# Side-chain swaps in an antibody Fv against a glutathione S-transferase N-terminal domain

The binder covers a mostly helical surface on a glutathione S-transferase N-terminal domain-containing protein from Bdellovibrionota. One part of this surface is largely uncharged, while the other is rich in acidic and basic side chains. Nothing here rests on binding measurements; every structure and outcome is a prediction.

Target sequence: MKKLELYFFPQCPYCQIVESALRVTGLENSVTYYDIHDEPHRKEELIKMTGRGTVPCLVIDGKPMHESRDIADWLHKYAKEIAHGGDQVSGN

Starting Fv: VH: EVQLVQSGAEVKKPGESLRISCKGSGYNFTDYSLSWVRQMPGKGLEWMGRISLKEDITNYSPSFQGHVTLSADKSISTAYLQWSSLKASDTAIYYCARDGDSDGGELASWGQGTLVTVSS VL: DIQMTQSPSSLSASVGDRVTITCRASQSINIFLNWYQQKPGKAPKLLIYAASTLQSGVPSRFSGRLSGTDFTLTISSLQPEDFATYYCQQDFLYPYTFGQGTKVEIK

The predicted pose of the binder on its target:
Amino acid sequence: MKKLELYFFPQCPYCQIVESALRVTGLENSVTYYDIHDEPHRKEELIKMTGRGTVPCLVIDGKPMHESRDIADWLHKYAKEIAHGGDQVSGN
Amino acid sequence: EVQLVQSGAEVKKPGESLRISCKGSGYNFTDYSLSWVRQMPGKGLEWMGRISLKEDITNYSPSFQGHVTLSADKSISTAYLQWSSLKASDTAIYYCARDGDSDGGELASWGQGTLVTVSS
Amino acid sequence: DIQMTQSPSSLSASVGDRVTITCRASQSINIFLNWYQQKPGKAPKLLIYAASTLQSGVPSRFSGRLSGTDFTLTISSLQPEDFATYYCQQDFLYPYTFGQGTKVEIK
């Protein structure tokens, strides 16, 4: 299983694309959520990591992905991969 | 100038295979996703699926999953819609369309359409 | 799947009329609704994306608004070239879905 961290804020329209993709793919409990408005130091982390404070940003095993469409496409792909009976990713 | 030029009209019989094409020009082909949209005679628009050329990811509408295949040849800036076994209900106009410049999935540029007629 | 219910199915109008077309989403789609125009024998053309943003090259007489899950396309003063079929489409969740269309005809 990959480590997934989402930088977002609730009223962000493009963040809602990602949150809805997480819900429909069954991954919403597999993600750590960082609300950059509720926790301002998370925005500082995002800027240090990526050079910009734009959301949504999904961090996949430490690698950031911006753009809500790219994130949603990746989530759909990932959900299909793990639905193949818990493939070799975890080794268990 | 962004252009999407589709292959010509097809007349086929049920059970035959078919691949139609959509050639993009006037932009960097791999930077944008392409969708395919069906329009049955006298009917509205139906989204069939989308191929992300940047991420090499395809998403299908459930109505078309397993019936059609989306693919592309990036070396010639061409996307494909393919059937392994056509049905009479596949008679329609098929459009390819490119995403716009926003972060959404709006279909900003369209091909001219390919009429596919499937009859026994 | 998210259903898009468009109304009316057709309308008759005169040049210069103000025309309003409504599209309702079966669930929240935030701002992620697009409007297209299609003339007979032609490909659809994007008019508005993100509910209210006018596509480049589209005349300012076209506008979009939203309230909750209700979306409207307005043509402030109908022109001869505006007689066409109009479709709404959501791009919030896969599968993307279109409304059934609204045909705008000459009265």

Numbering is sequential along each chain, and residues without a heavy-chain or light-chain label belong to the target. Each variant is compared with the parent sequence, the best design up to that point.

## Heavy-chain I to V at position 57

Swapping I to V at position 57, in CDR-H2, is predicted to leave an about equally good binder. Both side chains rest against the target's D73 and K77, so the lost carbon seems to matter little here. The parent sequence is retained.

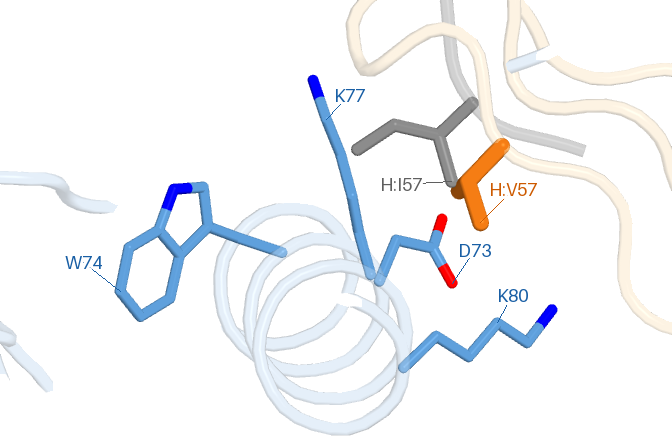
Heavy-chain I to V at position 57 near D73, W74, K77 and K80, with the old side chain gray, the new one orange and target residues blue. Dashes in these pictures mark polar contacts in a single prediction; the description keeps to bonds found in a majority of the models.

## Light-chain F to M at position 32

It seems that F to M at position 32, in CDR-L1, is highly unfavorable to predicted binding. The original ring lies against P13, Y14 and I17, and the variant cannot be placed reliably on the target. Methionine is hydrophobic but probably too narrow and flexible to replace a flat ring.

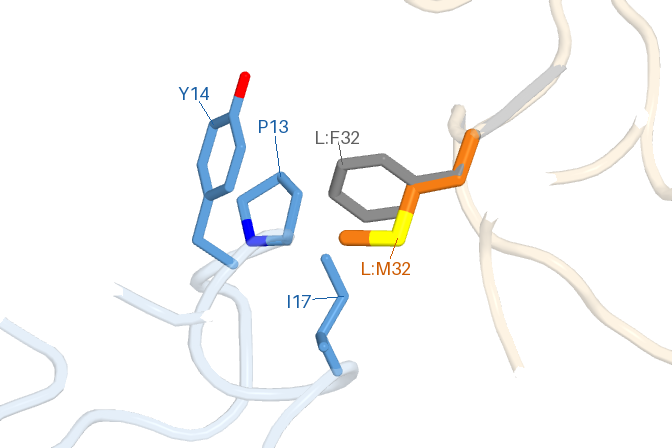
Light-chain F to M at position 32, overlaid on the parent pose beside P13, Y14 and I17.

## Heavy-chain D to N at position 103 and light-chain F to S at position 92

With D to N at position 103 in CDR-H3 and F to S at position 92 in CDR-L3, predicted binding deteriorates sharply. In the parent, heavy-chain D103 touches Y14 and E67 and hydrogen-bonds to S68, while light-chain F92 covers Q16, I17 and S20. The variant, lacking both a charge and a ring, has no dependable binding mode, and neither swap can be blamed individually.

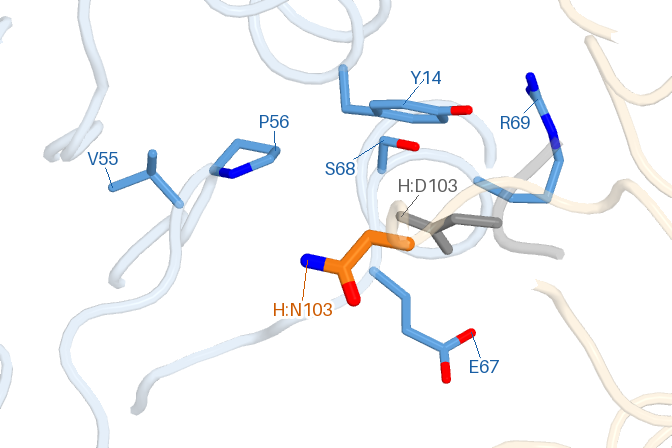
Heavy-chain D to N at position 103, with Y14, E67, S68 and R69 among the target residues shown.

## Light-chain F to Q at position 92

The F to Q change at position 92 is expected to hurt binding badly. No convincing complex forms without the ring that covers Q16, I17 and S20. Polar glutamine presumably shields I17 poorly, and losing this ring could also account for the preceding serine variant.

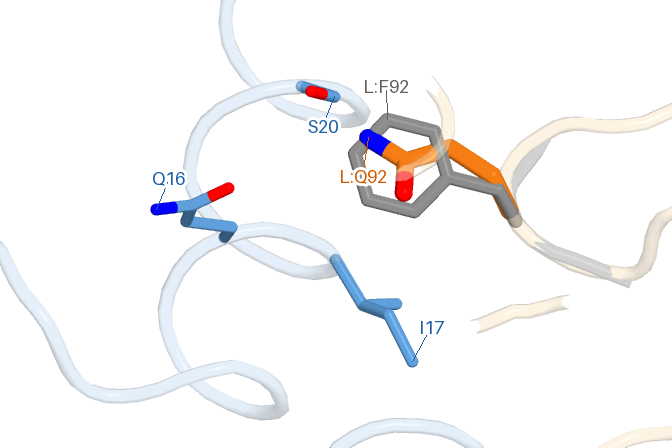
Light-chain F to Q at position 92, overlaid on the parent pose beside Q16, I17 and S20.

## Heavy-chain L to F at position 107

Following L to F at position 107, in CDR-H3, modelled binding is enhanced. Neither residue touches the target consistently, but heavy-chain E55 gains packing against D70, and light-chain Y94 against D73. The larger side chain may act indirectly by settling the loops. This variant becomes the parent sequence.

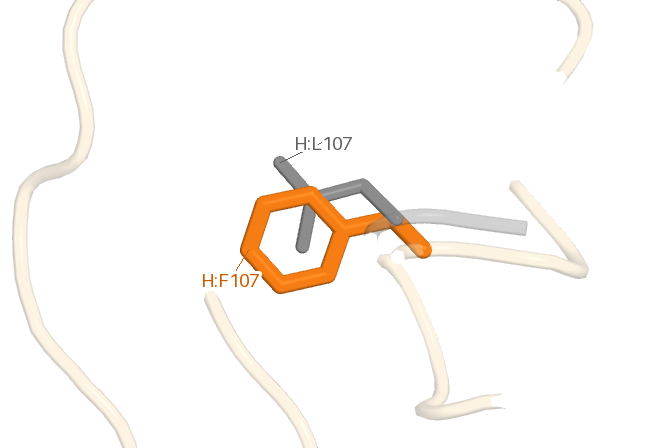
Heavy-chain L to F at position 107, with no target residue near enough to show.

## Light-chain Y to L at position 94

The computed verdict on Y to L at position 94, in CDR-L3, is a large loss. Tyrosine hydrogen-bonds to D73 and leans on both D73 and H76, whereas the variant's placement is uncertain. Leucine has no side-chain donor for the carboxylate, which may be why.

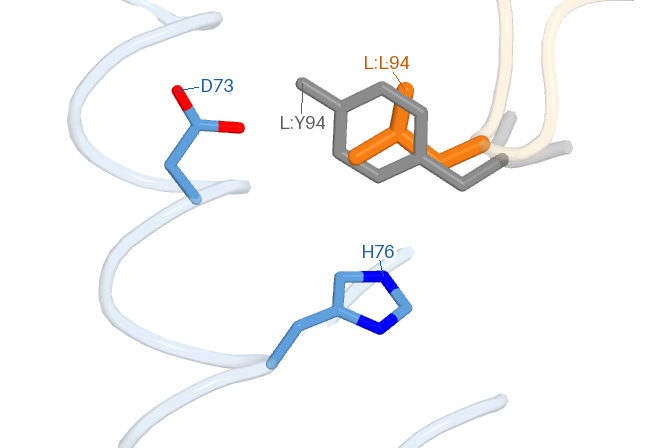
Light-chain Y to L at position 94, overlaid on the parent pose beside D73 and H76.

## Heavy-chain G to E at position 100

Swapping G to E at position 100, in CDR-H3, leaves a weaker predicted binder. Neither residue makes lasting target contact, but the backbone of heavy-chain D103 loses a hydrogen bond to S68. Glycine may permit a loop shape that glutamate disfavors.

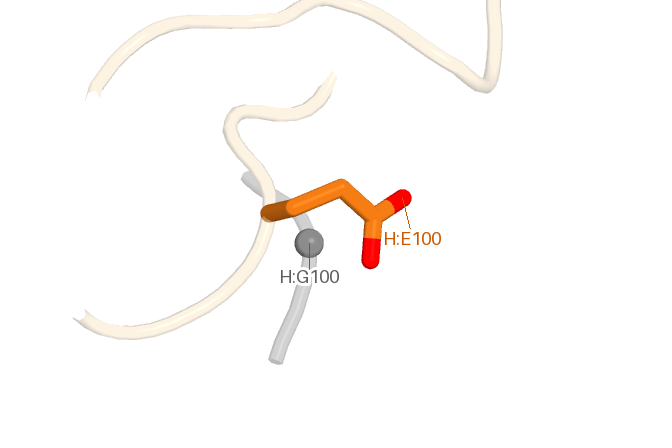
Heavy-chain G to E at position 100, with no target residue in range.

## Heavy-chain I to V at position 57, with heavy-chain F107 present

Placed in the current parent sequence, I to V at position 57 appears unfavorable to predicted binding. Isoleucine here reaches W74 as well as D73 and K77, and valine misses W74. New contacts from heavy-chain S52 to D73 and from the heavy-chain T58 backbone to K80 apparently do not compensate. A swap that is neutral in one background can thus be costly in another.

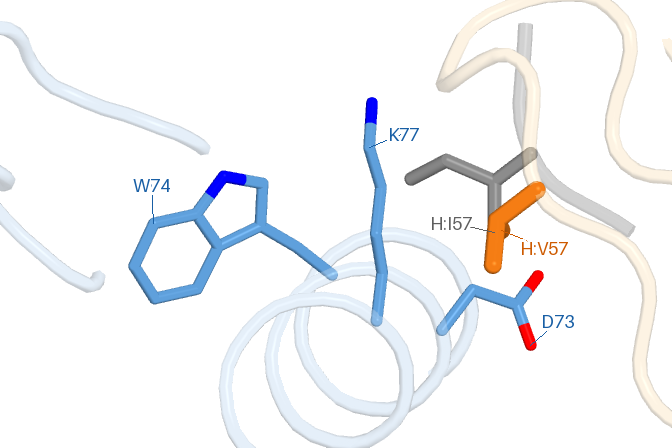
Heavy-chain I to V at position 57 beside D73, W74 and K77.

## Light-chain N to D at position 30

For N to D at position 30, in CDR-L1, the prediction is that binding deteriorates severely. Asparagine sits against P13 and hydrogen-bonds to Q16, while the variant yields no trustworthy pose. Aspartate is similar in shape, so the added charge or the missing amide donor is the likely cause.

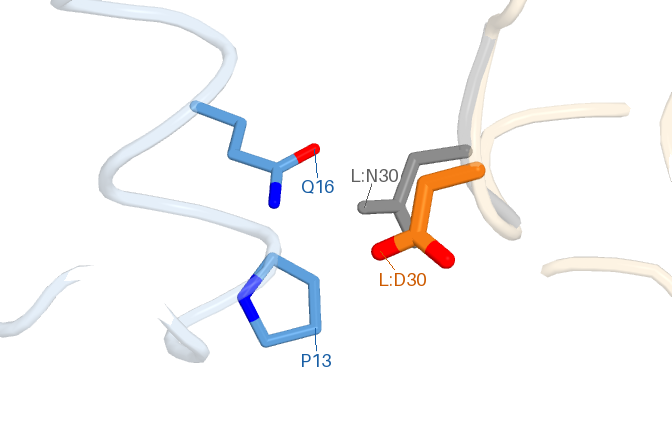
Light-chain N to D at position 30, overlaid on the parent pose beside P13 and Q16.

## Heavy-chain S to D at position 33 and light-chain Y to N at position 96

Together, S to D at position 33 in CDR-H1 and Y to N at position 96 in CDR-L3 are predicted to hurt binding greatly. Heavy-chain S33 only grazes D73, and light-chain Y96 only grazes R69, yet the variant finds no clear placement. Repulsion from D70 and D73 or a cavity left by the ring could each be responsible.

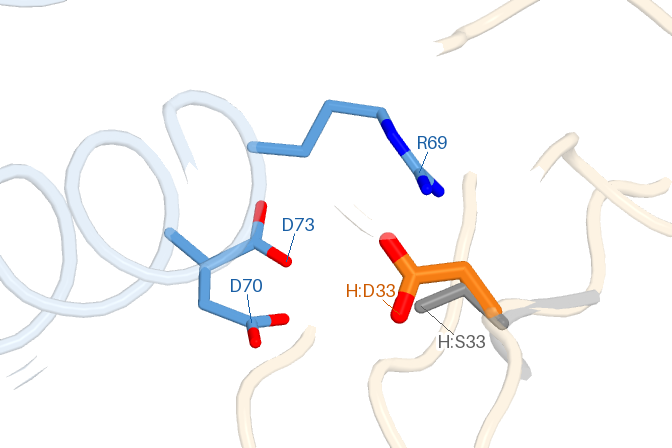
Heavy-chain S to D at position 33, overlaid on the parent pose beside R69, D70 and D73.

## Light-chain F to S at position 32

Following F to S at position 32, computed binding is greatly reduced. Serine is too small to span P13, Y14 and I17, and no reliable complex emerges. Taken with the methionine variant, this suggests that the patch needs a broad aromatic face.

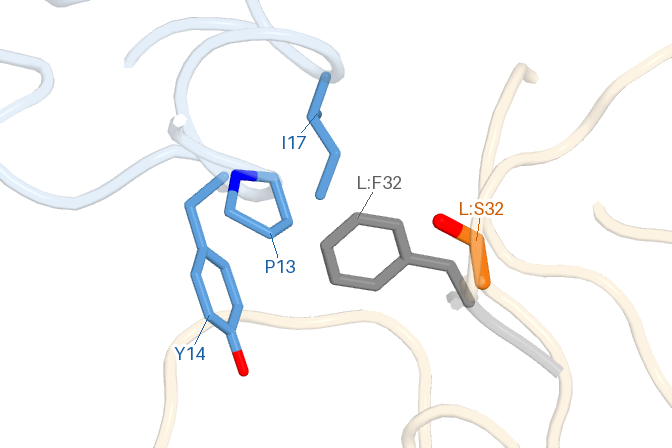
Light-chain F to S at position 32, overlaid on the parent pose beside P13, Y14 and I17.

## Heavy-chain K to S at position 54 and E to N at position 55

The predicted verdict on K to S at position 54 with E to N at position 55, both in CDR-H2, is a loss. A hydrogen bond from heavy-chain S54 replaces the lysine's salt bridge to D70. Heavy-chain N55 removes a negative charge near D70, bonds to its backbone and touches M65.

The binder also shifts: heavy-chain S33, R50 and S52 all gain polar contacts with D70, while heavy-chain D103 leaves E67. The new arrangement is apparently poorer despite its added bonds, and the two swaps cannot be separated.

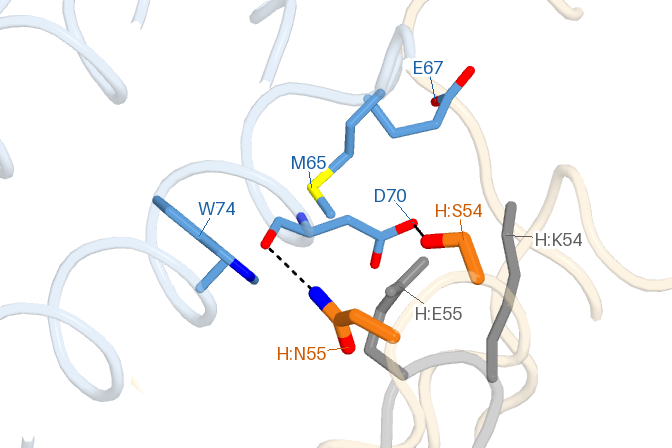
Heavy-chain K to S at position 54 and E to N at position 55 near M65, E67, D70 and W74.

## Heavy-chain S to Y at position 52

Swapping S to Y at position 52, in CDR-H2, is expected to leave a far weaker binder. Serine just brushes D70 and D73, and the variant lacks a well-defined pose. There is probably no room for a ring.

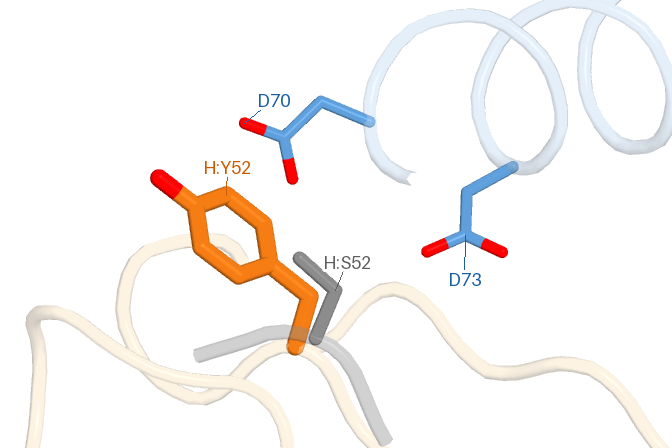
Heavy-chain S to Y at position 52, overlaid on the parent pose beside D70 and D73.

## Heavy-chain T to A at position 58

It seems that T to A at position 58, in CDR-H2, is favorable to predicted binding. Neither residue engages the target steadily. Heavy-chain R50 is no longer near the like-charged R69, which may help, but the heavy-chain D103 backbone loses its bond to S68, so the contacts do not clearly explain the gain. This variant becomes the parent sequence.

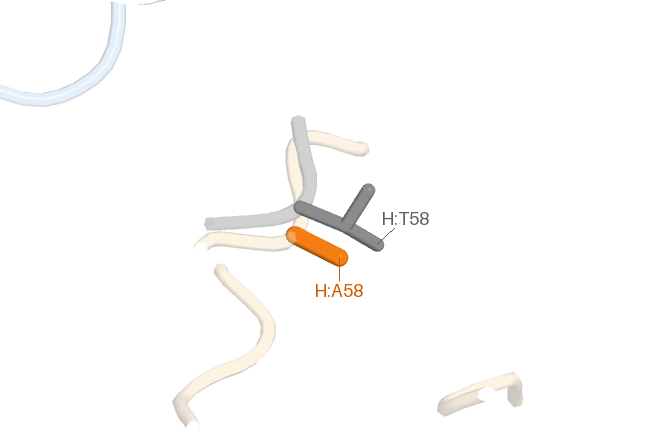
Heavy-chain T to A at position 58, with no target residue close enough to draw.

## Heavy-chain R to L at position 50 and light-chain L to F at position 93

With R to L at position 50 in CDR-H2 and L to F at position 93 in CDR-L3, modelled binding deteriorates steeply. In the parent, heavy-chain R50 forms a salt bridge with D73, and light-chain L93 fits against S20 and V24. The variant cannot be positioned with confidence, whether because of the lost ion pair, crowding by the ring, or both.

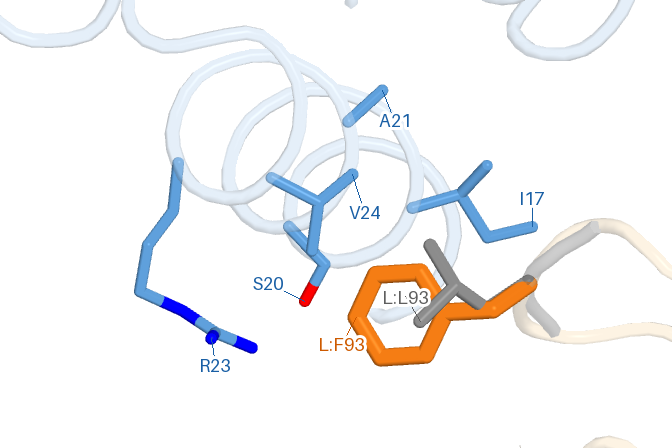
Light-chain L to F at position 93, overlaid on the parent pose near I17, S20, A21, R23 and V24.

## Light-chain D to F at position 91

The D to F change at position 91, in CDR-L3, is predicted to hurt binding severely. The backbone hydrogen bond to R69 survives, but the salt bridge and packing against that arginine disappear. R69 appears to need an oppositely charged partner here.

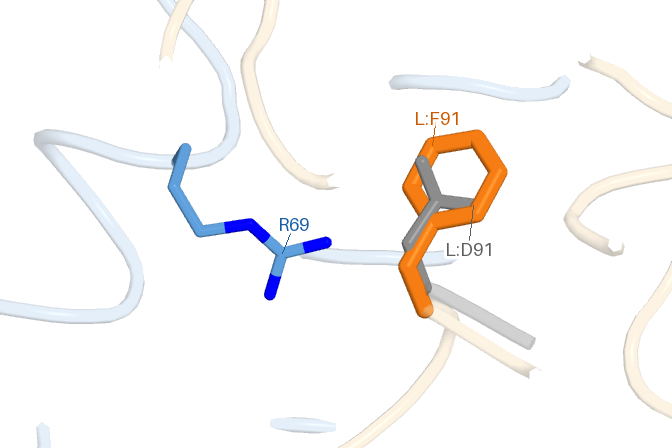
Light-chain D to F at position 91 beside R69.

## Heavy-chain E to Y at position 55 and light-chain Y to Q at position 94

Following E to Y at position 55 and Y to Q at position 94, predicted binding is enhanced. Heavy-chain Y55 lies against M65 and D70 without glutamate's repulsive charge. Light-chain Q94 gives up packing on D73 but keeps the H76 contact and the hydrogen bond to D73, which leucine cannot supply.

Elsewhere, heavy-chain R50 gains packing on D73, heavy-chain N59 moves its hydrogen bond to the D73 backbone, and heavy-chain framework residue Q65 bonds to K80. Heavy-chain K54 loses its salt bridge to D70, and light-chain I31 leaves P13. Both swaps are kept, and the credit belongs to the pair.

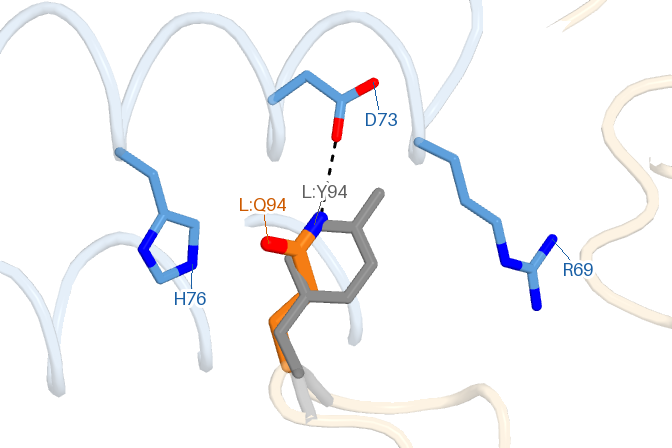
Light-chain Y to Q at position 94 beside R69, D73 and H76.

## The resulting design

The best design carries heavy-chain Y55, A58 and F107 and light-chain Q94. Its interface is modelled with confidence, and its predicted binding is far better than that of the starting Fv.

Final Fv: VH: EVQLVQSGAEVKKPGESLRISCKGSGYNFTDYSLSWVRQMPGKGLEWMGRISLKYDIANYSPSFQGHVTLSADKSISTAYLQWSSLKASDTAIYYCARDGDSDGGEFASWGQGTLVTVSS VL: DIQMTQSPSSLSASVGDRVTITCRASQSINIFLNWYQQKPGKAPKLLIYAASTLQSGVPSRFSGRLSGTDFTLTISSLQPEDFATYYCQQDFLQPYTFGQGTKVEIK

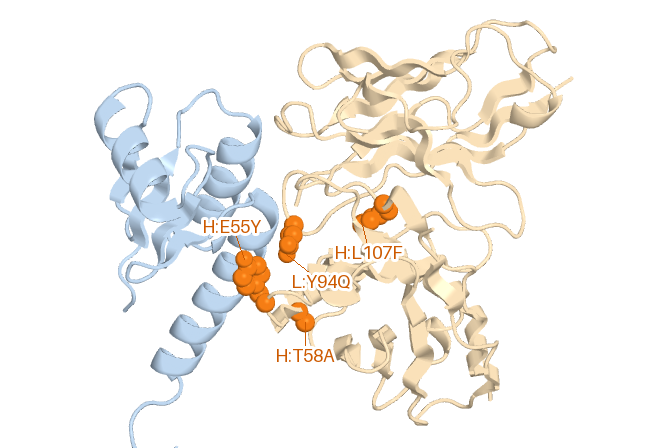
The final complex, with the target pale blue, the binder pale orange and side chains that differ from the start as orange spheres.

## What the predictions favor

On the target's P13 to V24 surface, the predictions favor aromatic rings at light-chain positions 32 and 92, flanking I17, and a neutral amide at light-chain position 30 for Q16. Light-chain L93 covers S20 and V24, though it is never varied alone.

On the charged surface, they favor an acid at light-chain position 91 for R69 and a hydrogen-bond donor at light-chain position 94 for D73. The best design also pairs heavy-chain D103 with R69 and heavy-chain R50 with D73, and sets heavy-chain Y55 over M65 and D70, although no variant isolates these contributions. Heavy-chain position 57 suits a hydrophobic side chain long enough to reach W74. Away from direct contact, the heavy chain does better with A58, G100 and F107.

The predictions argue against replacing the two light-chain rings with flexible or polar side chains, adding negative charge at light-chain position 30, placing bulk at heavy-chain position 52, or depriving R69 and D73 of their polar partners.